Scientist: The target is a PqqD family protein from Treponema pedis: MNLKEYVLFRFEEKLNETCLIFDLKNYKCYTVGKDEYIILKGIQDNQPMKYLASMLKHSYENYTQSEIEHKIKTFIDELVNLDLIEV

The starting nanobody, numbered sequentially rather than by an antibody scheme, is: QVQLVESGGGLVQAGASLRLSCAASGSSSISGAAMMGWYRQAPGKQRELVAAIFLGLGRTNYADSVKGRFTISRDRAKNMVYLQMNSLKPEDTAVYYCNFIRPRRLSSEESWGQGTQVTVSS

Structure prediction before any mutation:
Amino acid sequence: MNLKEYVLFRFEEKLNETCLIFDLKNYKCYTVGKDEYIILKGIQDNQPMKYLASMLKHSYENYTQSEIEHKIKTFIDELVNLDLIEV
Amino acid sequence: QVQLVESGGGLVQAGASLRLSCAASGSSSISGAAMMGWYRQAPGKQRELVAAIFLGLGRTNYADSVKGRFTISRDRAKNMVYLQMNSLKPEDTAVYYCNFIRPRRLSSEESWGQGTQVTVSS
Repeated sequence: MNLKEYVLFRFEEKLNETCLIFDLKNYKCYTVGKDEYIILKGIQDNQPMKYLASMLKHSYENYTQSEIEHKIKTFIDELVNLDLIEV
Repeated sequence: QVQLVESGGGLVQAGASLRLSCAASGSSSISGAAMMGWYRQAPGKQRELVAAIFLGLGRTNYADSVKGRFTISRDRAKNMVYLQMNSLKPEDTAVYYCNFIRPRRLSSEESWGQGTQVTVSS
């Protein structure tokens, strides 16, 4: 899976740890949180699902690996619906 | 809600210049905009992007048809966005709309003006 070439994102630590996502093709922008930024960065770096889930374990200590992977898949499905990612 | 009002349109001859203005009125919620832009729509054509400012990226984009002739800018203090249009051509004839975009979680909140007519005669 790859982010679309027209998608940029920027983490704004000083703005309540908000990640801005820019769609340079459709001229839209979105906000997501720190966990979604970690996922986006991992996707950009071609990391596998298991690695993405392991990076989120500190945020989801009371969740199983399978539950964390499900949260990641749900977010990826949202990105597909917005035409921000190709799976 | 944010209200956007365009002004500065009119009828001009080819080669002339116009400056369009977009005023954002009323609401503190406009301070959350991450993108500002100008679009145009000629009769029988689809609305097309003319110019955009990406505030979080420090970047501007222009349609190929207007590069070198049009300049987008903003005045932070007055909450104004401008489009300087030089060397106008008949094909620039359109209704021009300004647009502000506030990012939300997995959605974009768009605000549009009512439009201002620009007519360029040969």

All structures and binding effects here are computed predictions, not experimental measurements.

The first candidate makes the replacement I101→V in the binder's CDR3, where isoleucine rests against target C29. What happens?

Colleague: Predicted binding is essentially unchanged. Valine still reaches C29, so the extra methyl group seems dispensable. The starting design remains the parent, the design on which replacements are made.

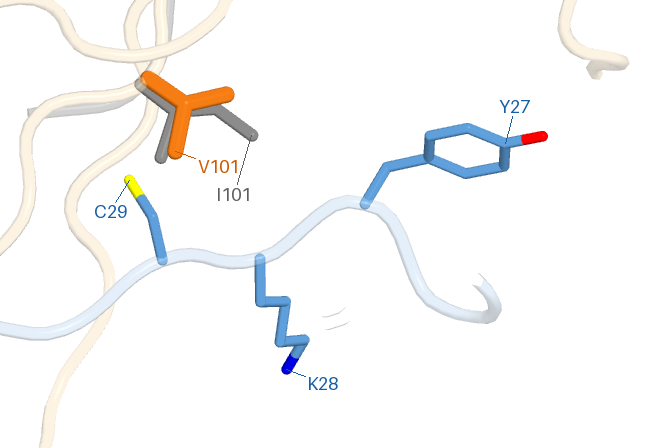
I101→V beside target Y27, K28 and C29, with the old side chain gray, the new one orange and target residues blue. These views use one predicted model apiece and draw its polar contacts as dashes; some don't hold up in repeat predictions, and the text doesn't count them.

Scientist: What about L57→F in CDR2, with L106→K and S108→M in CDR3?

Colleague: L57 touches target L8 and F22, while L106 lies against target V32, E78 and L82. S108 meets target K28 and hydrogen-bonds to the C29 backbone. This candidate is predicted to bind far more weakly, with no reliable placement on the target. A charge in the partly greasy site around L106 could be costly, but the three effects cannot be separated.

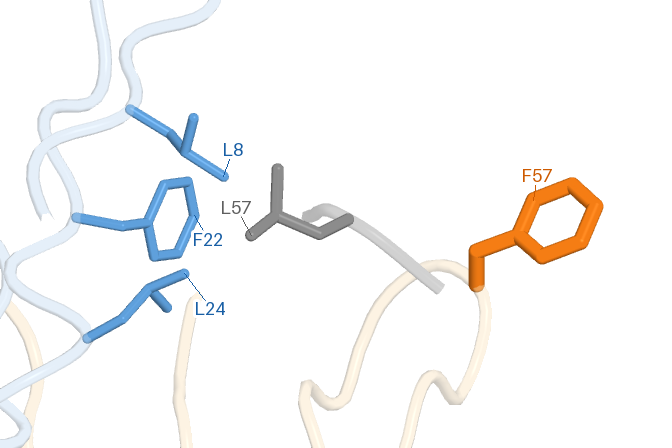
L57→F overlaid on the parent's pose, near target L8, F22 and L24.

Scientist: In CDR1, M35 contacts target F22, Y27, K28 and C29. How does M35→I fare?

Colleague: It is predicted to boost binding and joins the parent. Isoleucine keeps the same neighbours, while binder N61 gains a hydrogen bond to target Y27 and binder I101 leaves target C29. A branched, less flexible side chain may fill this spot with less loss of freedom.

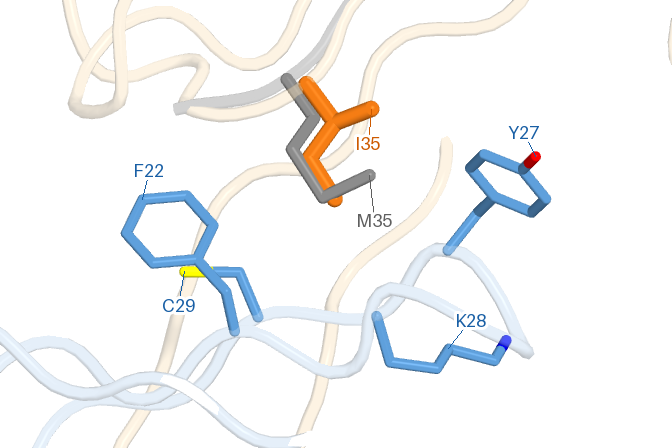
M35→I among target F22, Y27, K28 and C29.

Scientist: And A52→Q in CDR2, combined with R105→Y and L106→V in CDR3?

Colleague: A52 sits against target Y27. R105 has a backbone hydrogen bond to target T31 and a salt bridge to E36. L106, besides its side-chain contacts, pairs backbone to backbone with T31. The modelled interaction gets much weaker, and the binding arrangement is uncertain. Glutamine might crowd Y27, or valine might fall short of leucine's reach. The parent stays.

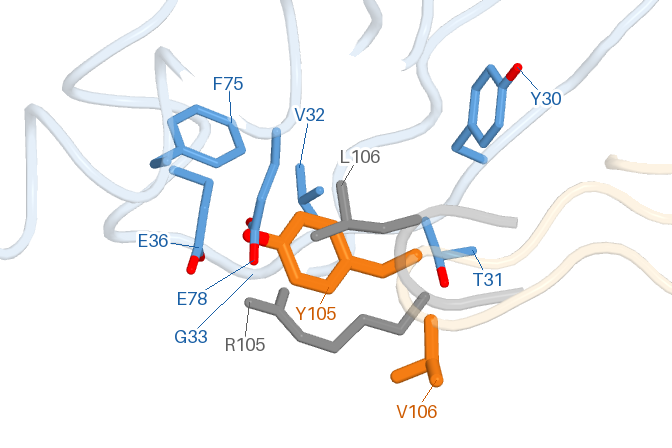
R105→Y and L106→V superimposed on the parent's pose, near target T31, V32, E36 and E78.

Scientist: Suppose A34→L in CDR1 accompanies L106→I and S108→T?

Colleague: A34 touches target F22 and C29, L106 covers target V32, E78 and L82, and S108 holds target K28 and C29. Together the replacements are predicted to diminish binding greatly, leaving no trustworthy pose. Isoleucine and threonine both branch near the backbone, which might disturb CDR3, though added bulk at binder position 34 could also be responsible.

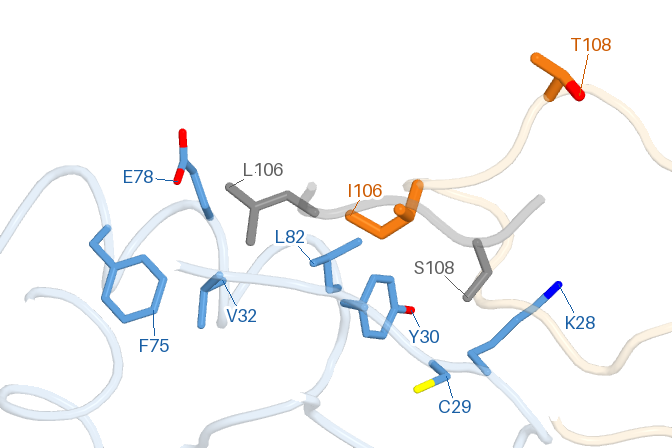
L106→I and S108→T laid over the parent's pose, with target K28, C29, V32, E78 and L82.

Scientist: In CDR2, G56 grazes target F22, and L57 contacts target L8, R10 and F22. What do G56→R and L57→G do, together with S108→Q beside target K28 and C29?

Colleague: The modelled interaction holds about steady, so the parent is retained. R56 lies along target R10 and forms a salt bridge with E12, perhaps offsetting the contacts that G57 gives up. Q108 preserves serine's contacts, including the hydrogen bond, suggesting there is room for a longer polar side chain.

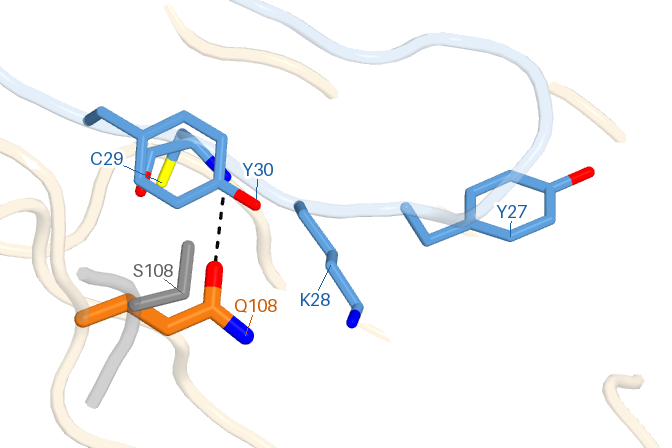
S108→Q alongside target Y27, K28, C29 and Y30.

Scientist: How about I35→V with the CDR3 replacements P103→Q and E110→R?

Colleague: I35 nestles among target F22, Y27, K28 and C29. P103 fits against target L20, C29, Y30 and T31, and E110 forms a salt bridge with target K28. Predicted binding is far weaker, and no dependable complex emerges. Arginine may repel K28, and losing proline may loosen the loop, but neither effect is isolated here.

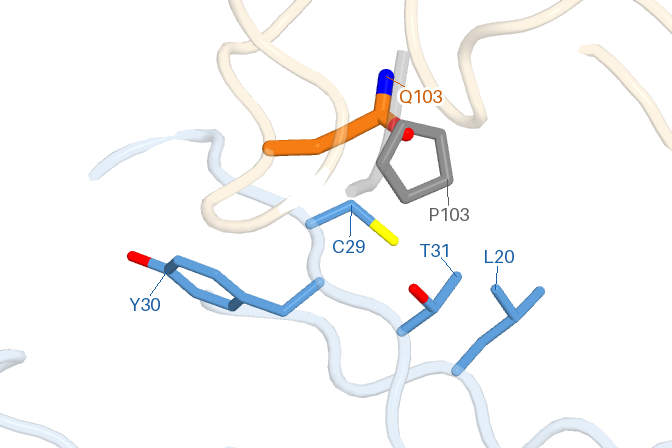
P103→Q placed on the parent's pose, by target L20, C29, Y30 and T31.

Scientist: N61 in CDR2 hydrogen-bonds to target Y27. What follows from N61→Y?

Colleague: The candidate is predicted to bind more weakly. The new tyrosine only brushes Y27, the hydrogen bond disappears, and binder A52 also loses its contact with Y27. The large ring probably cannot adopt the geometry of the short amide.

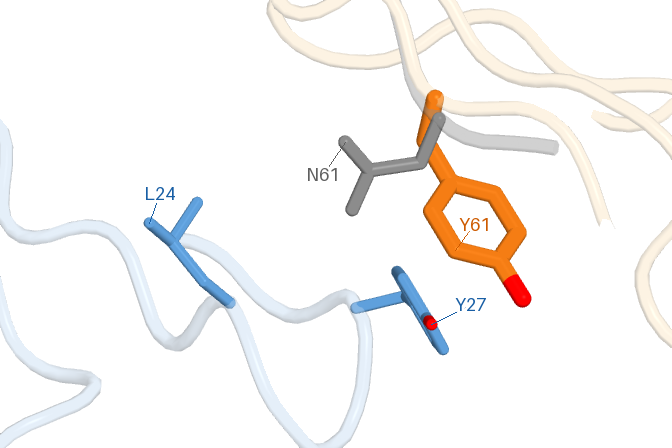
N61→Y near target L24 and Y27.

Scientist: What does E110→A do alone, given the glutamate's salt bridge with target K28?

Colleague: It is predicted to diminish binding sharply. The pose is too uncertain to read contacts from, but alanine cannot pair with a lysine's charge, so losing that attraction is a plausible cause. The parent keeps E110.

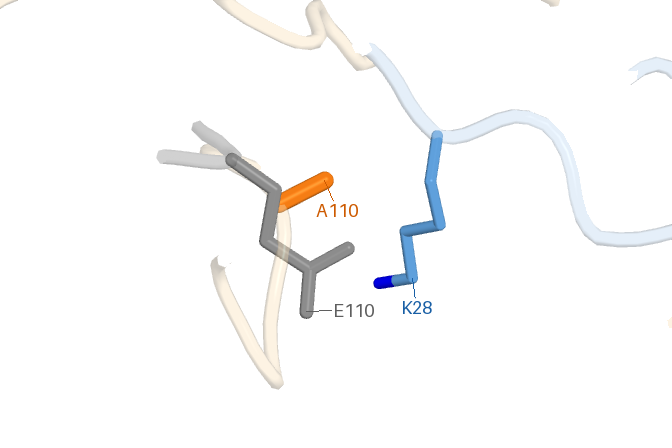
E110→A overlaid on the parent's pose, beside target K28.

Scientist: And R105→Y by itself, where arginine pairs with target E36 and has a backbone hydrogen bond to T31?

Colleague: The modelled interaction gets stronger, making this the new parent. Y105 keeps the T31 bond, hydrogen-bonds to E36 and leans on target V32. Binder I101 also picks up target K28, and binder S108 picks up target Y30. Tyrosine seems to suit this mixed surface, offering both a ring and a hydroxyl. The earlier loss involving it therefore probably arises from A52→Q, L106→V or the combination.

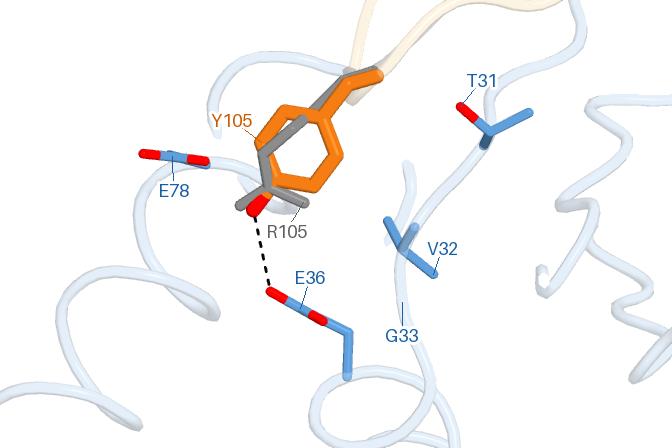
R105→Y with target T31, V32, G33, E36 and E78.

Scientist: Binder L57 now contacts target R10 and F22. What is the effect of L57→F on its own?

Colleague: It is predicted to diminish binding, so leucine stays. Phenylalanine touches target L8 and F22, but the contacts just gained by binder I101 and S108 vanish. The rigid ring may shift how the whole nanobody sits.

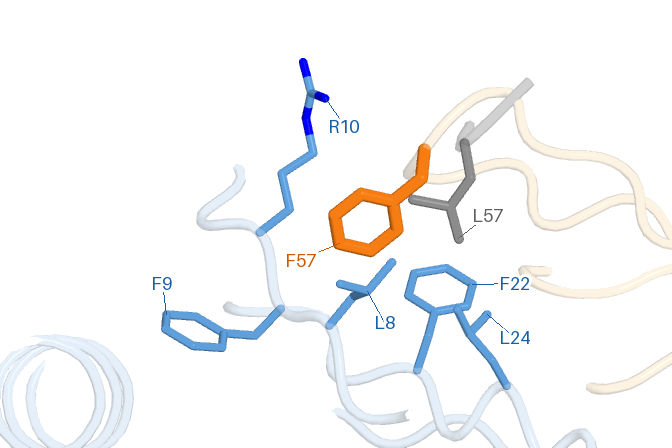
L57→F near target L8, R10, F22 and L24.

Scientist: What comes of F54→I in CDR2, plus I101→V and R102→Y in CDR3?

Colleague: F54 rests on target L24 and Y27, I101 meets target K28, and R102 skims target C29. This candidate is predicted to bind more tightly, and all three replacements carry forward. I54 contacts target F22 and L24, while V101 and Y102 behave like their predecessors. Binder L57 gains target L24, though A34 loses target F22 and I35 loses target C29. A better CDR2 fit is possible, but these mixed changes do not identify which replacement helps.

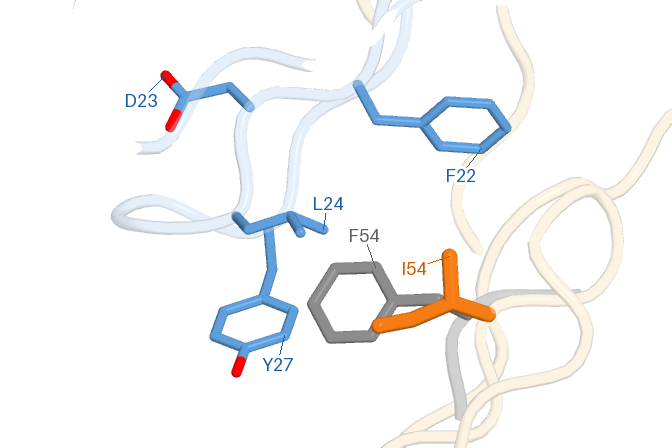
F54→I beside target F22, D23, L24 and Y27.

Scientist: Binder P103 lies against target L20, C29, Y30 and T31. How does P103→G turn out?

Colleague: The modelled interaction gets weaker. Glycine loses L20 and makes only glancing contact with the rest. Proline probably supplies both a nonpolar surface and a restrained backbone, just before the stretch of CDR3 that hydrogen-bonds to T31.

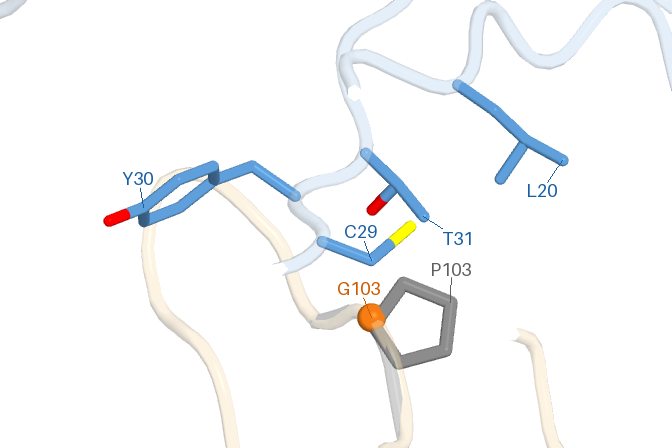
P103→G facing target L20, C29, Y30 and T31.

Scientist: What if A34→Y, N61→D and L106→A come together?

Colleague: In the parent, A34 touches target C29, N61 bonds to target Y27, and L106 contacts target V32 and E78 while pairing with the T31 backbone. The candidate is predicted to bind more weakly. Y34 reaches target L20 and F22, and D61 keeps the Y27 bond. However, A106 loses leucine's contacts and merely grazes target Y30 and T31, and binder Y105 loses its bond to target E36. A loosened CDR3 may outweigh the contacts gained elsewhere.

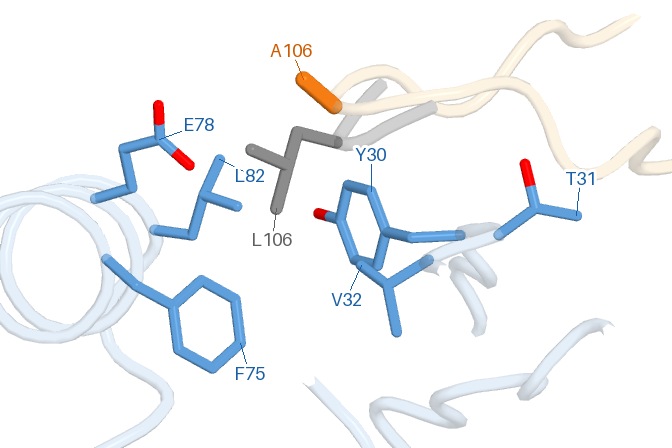
L106→A near target Y30, T31, V32 and E78.

Scientist: And the set A52→G, L57→Y and L106→W?

Colleague: A52 supports target Y27, L57 touches target L8, F22 and L24, and L106 engages target T31, V32 and E78. The modelled interaction gets far weaker. Tryptophan keeps those partners and adds target F75, L79 and L82. Meanwhile G52 hardly reaches Y27, Y57 exchanges F22 and L24 for target R10, and binder P103 loses target L20. Wider contact at one spot apparently does not compensate for a disturbed fit elsewhere, though no single replacement can be blamed.

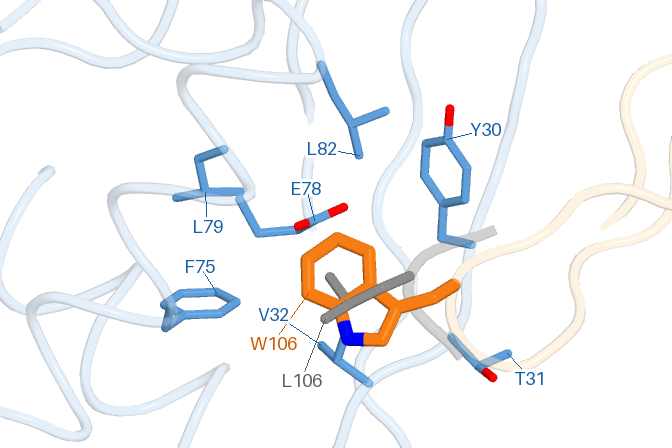
L106→W among target V32, F75, E78, L79 and L82.

Scientist: What happens with I35→M, V101→I and Y105→R, which restore starting residues?

Colleague: I35 currently touches target Y27 and K28, V101 touches K28 too, and Y105 engages target T31, V32 and E36. The reversions are predicted to diminish binding. M35 contacts target F22 and Y27, I101 keeps K28, and R105 recovers its salt bridge to E36 but loses V32. Binder E110 also regains its salt bridge with K28. The result fits the earlier single replacements, which favor I35 and Y105 and show little preference at position 101.

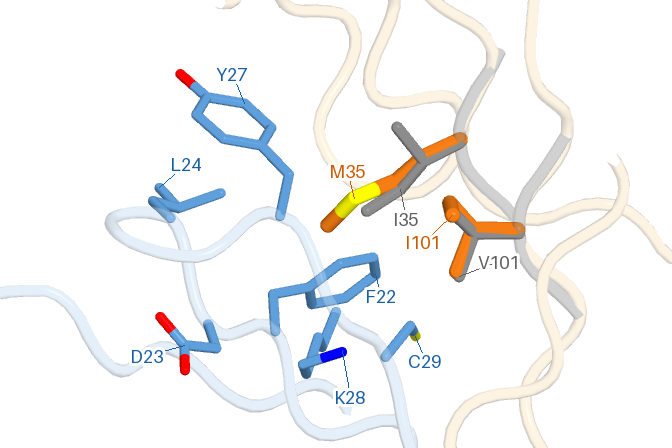
I35→M and V101→I with target F22, Y27, K28 and C29.

Scientist: How does R59→V in CDR2 do alongside L106→S and E110→L?

Colleague: R59 only brushes target L8 and L24, and in this parent E110 only brushes target Y27 and K28. L106 still holds target T31, V32 and E78. The candidate is predicted to bind much more weakly, without a credible docking arrangement. Losing both the leucine surface and the negative charge near K28 is a likely explanation, consistent with earlier candidates.

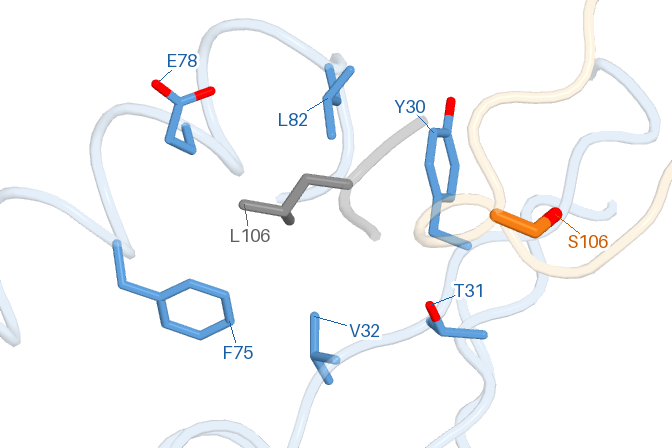
L106→S superimposed on the parent's pose, near target T31, V32, E78 and L82.

Scientist: Binder G56 makes faint contact with target R10 and F22. What about G56→K?

Colleague: Predicted binding stays about the same, and the parent stands. Lysine stretches across target L20 and F22, and binder E110 again forms its salt bridge with target K28. The contacts do not explain why these additions bring no gain.

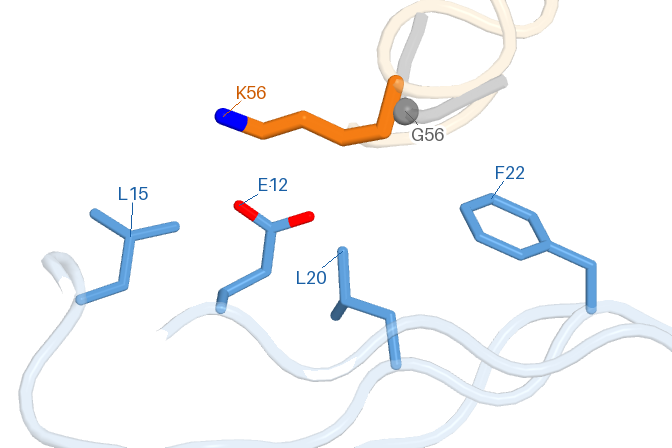
G56→K near target E12, L15, L20 and F22.

Scientist: Which design comes out best overall?

Colleague: The parent carrying M35→I, F54→I, I101→V, R102→Y and R105→Y. It has a confidently modelled interface and is predicted to bind far more tightly than the starting nanobody. Its sequence is: QVQLVESGGGLVQAGASLRLSCAASGSSSISGAAIMGWYRQAPGKQRELVAAIILGLGRTNYADSVKGRFTISRDRAKNMVYLQMNSLKPEDTAVYYCNFVYPRYLSSEESWGQGTQVTVSS

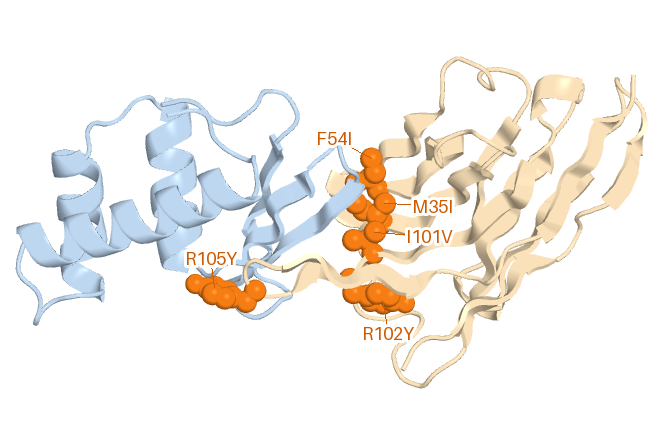
The whole final complex, with the target pale blue, the binder pale orange and side chains that differ from the start as orange spheres.

Scientist: So what does this target want from a binder?

Colleague: The predictions favor a CDR3 that runs along target K28 to V32, with binder R104 and L106 pairing with the target's T31 backbone and S108 bonding to its C29 backbone. Within that loop they favor proline at 103, tyrosine at 105 for target V32 and E36, and glutamate at 110 near target K28, although that salt bridge comes and goes. Leucine looks preferable at 106: every candidate replacing it loses ground, though always with other replacements present.

Around target F22, L24 and Y27, they favor compact aliphatic side chains on the binder, namely I35, L57 and, less certainly, I54, A34 and A52. Framework L49 also rests on Y27, and a short polar residue at binder position 61 supplies a hydrogen bond to it. Binder positions 56 and 101 tolerate some variation.

The predictions argue against aromatic rings at binder positions 57 and 61, glycine at 103, and removing the negative charge at 110. They appear to reward side chains that fit without displacing their neighbours more than side chains that simply touch more of the target.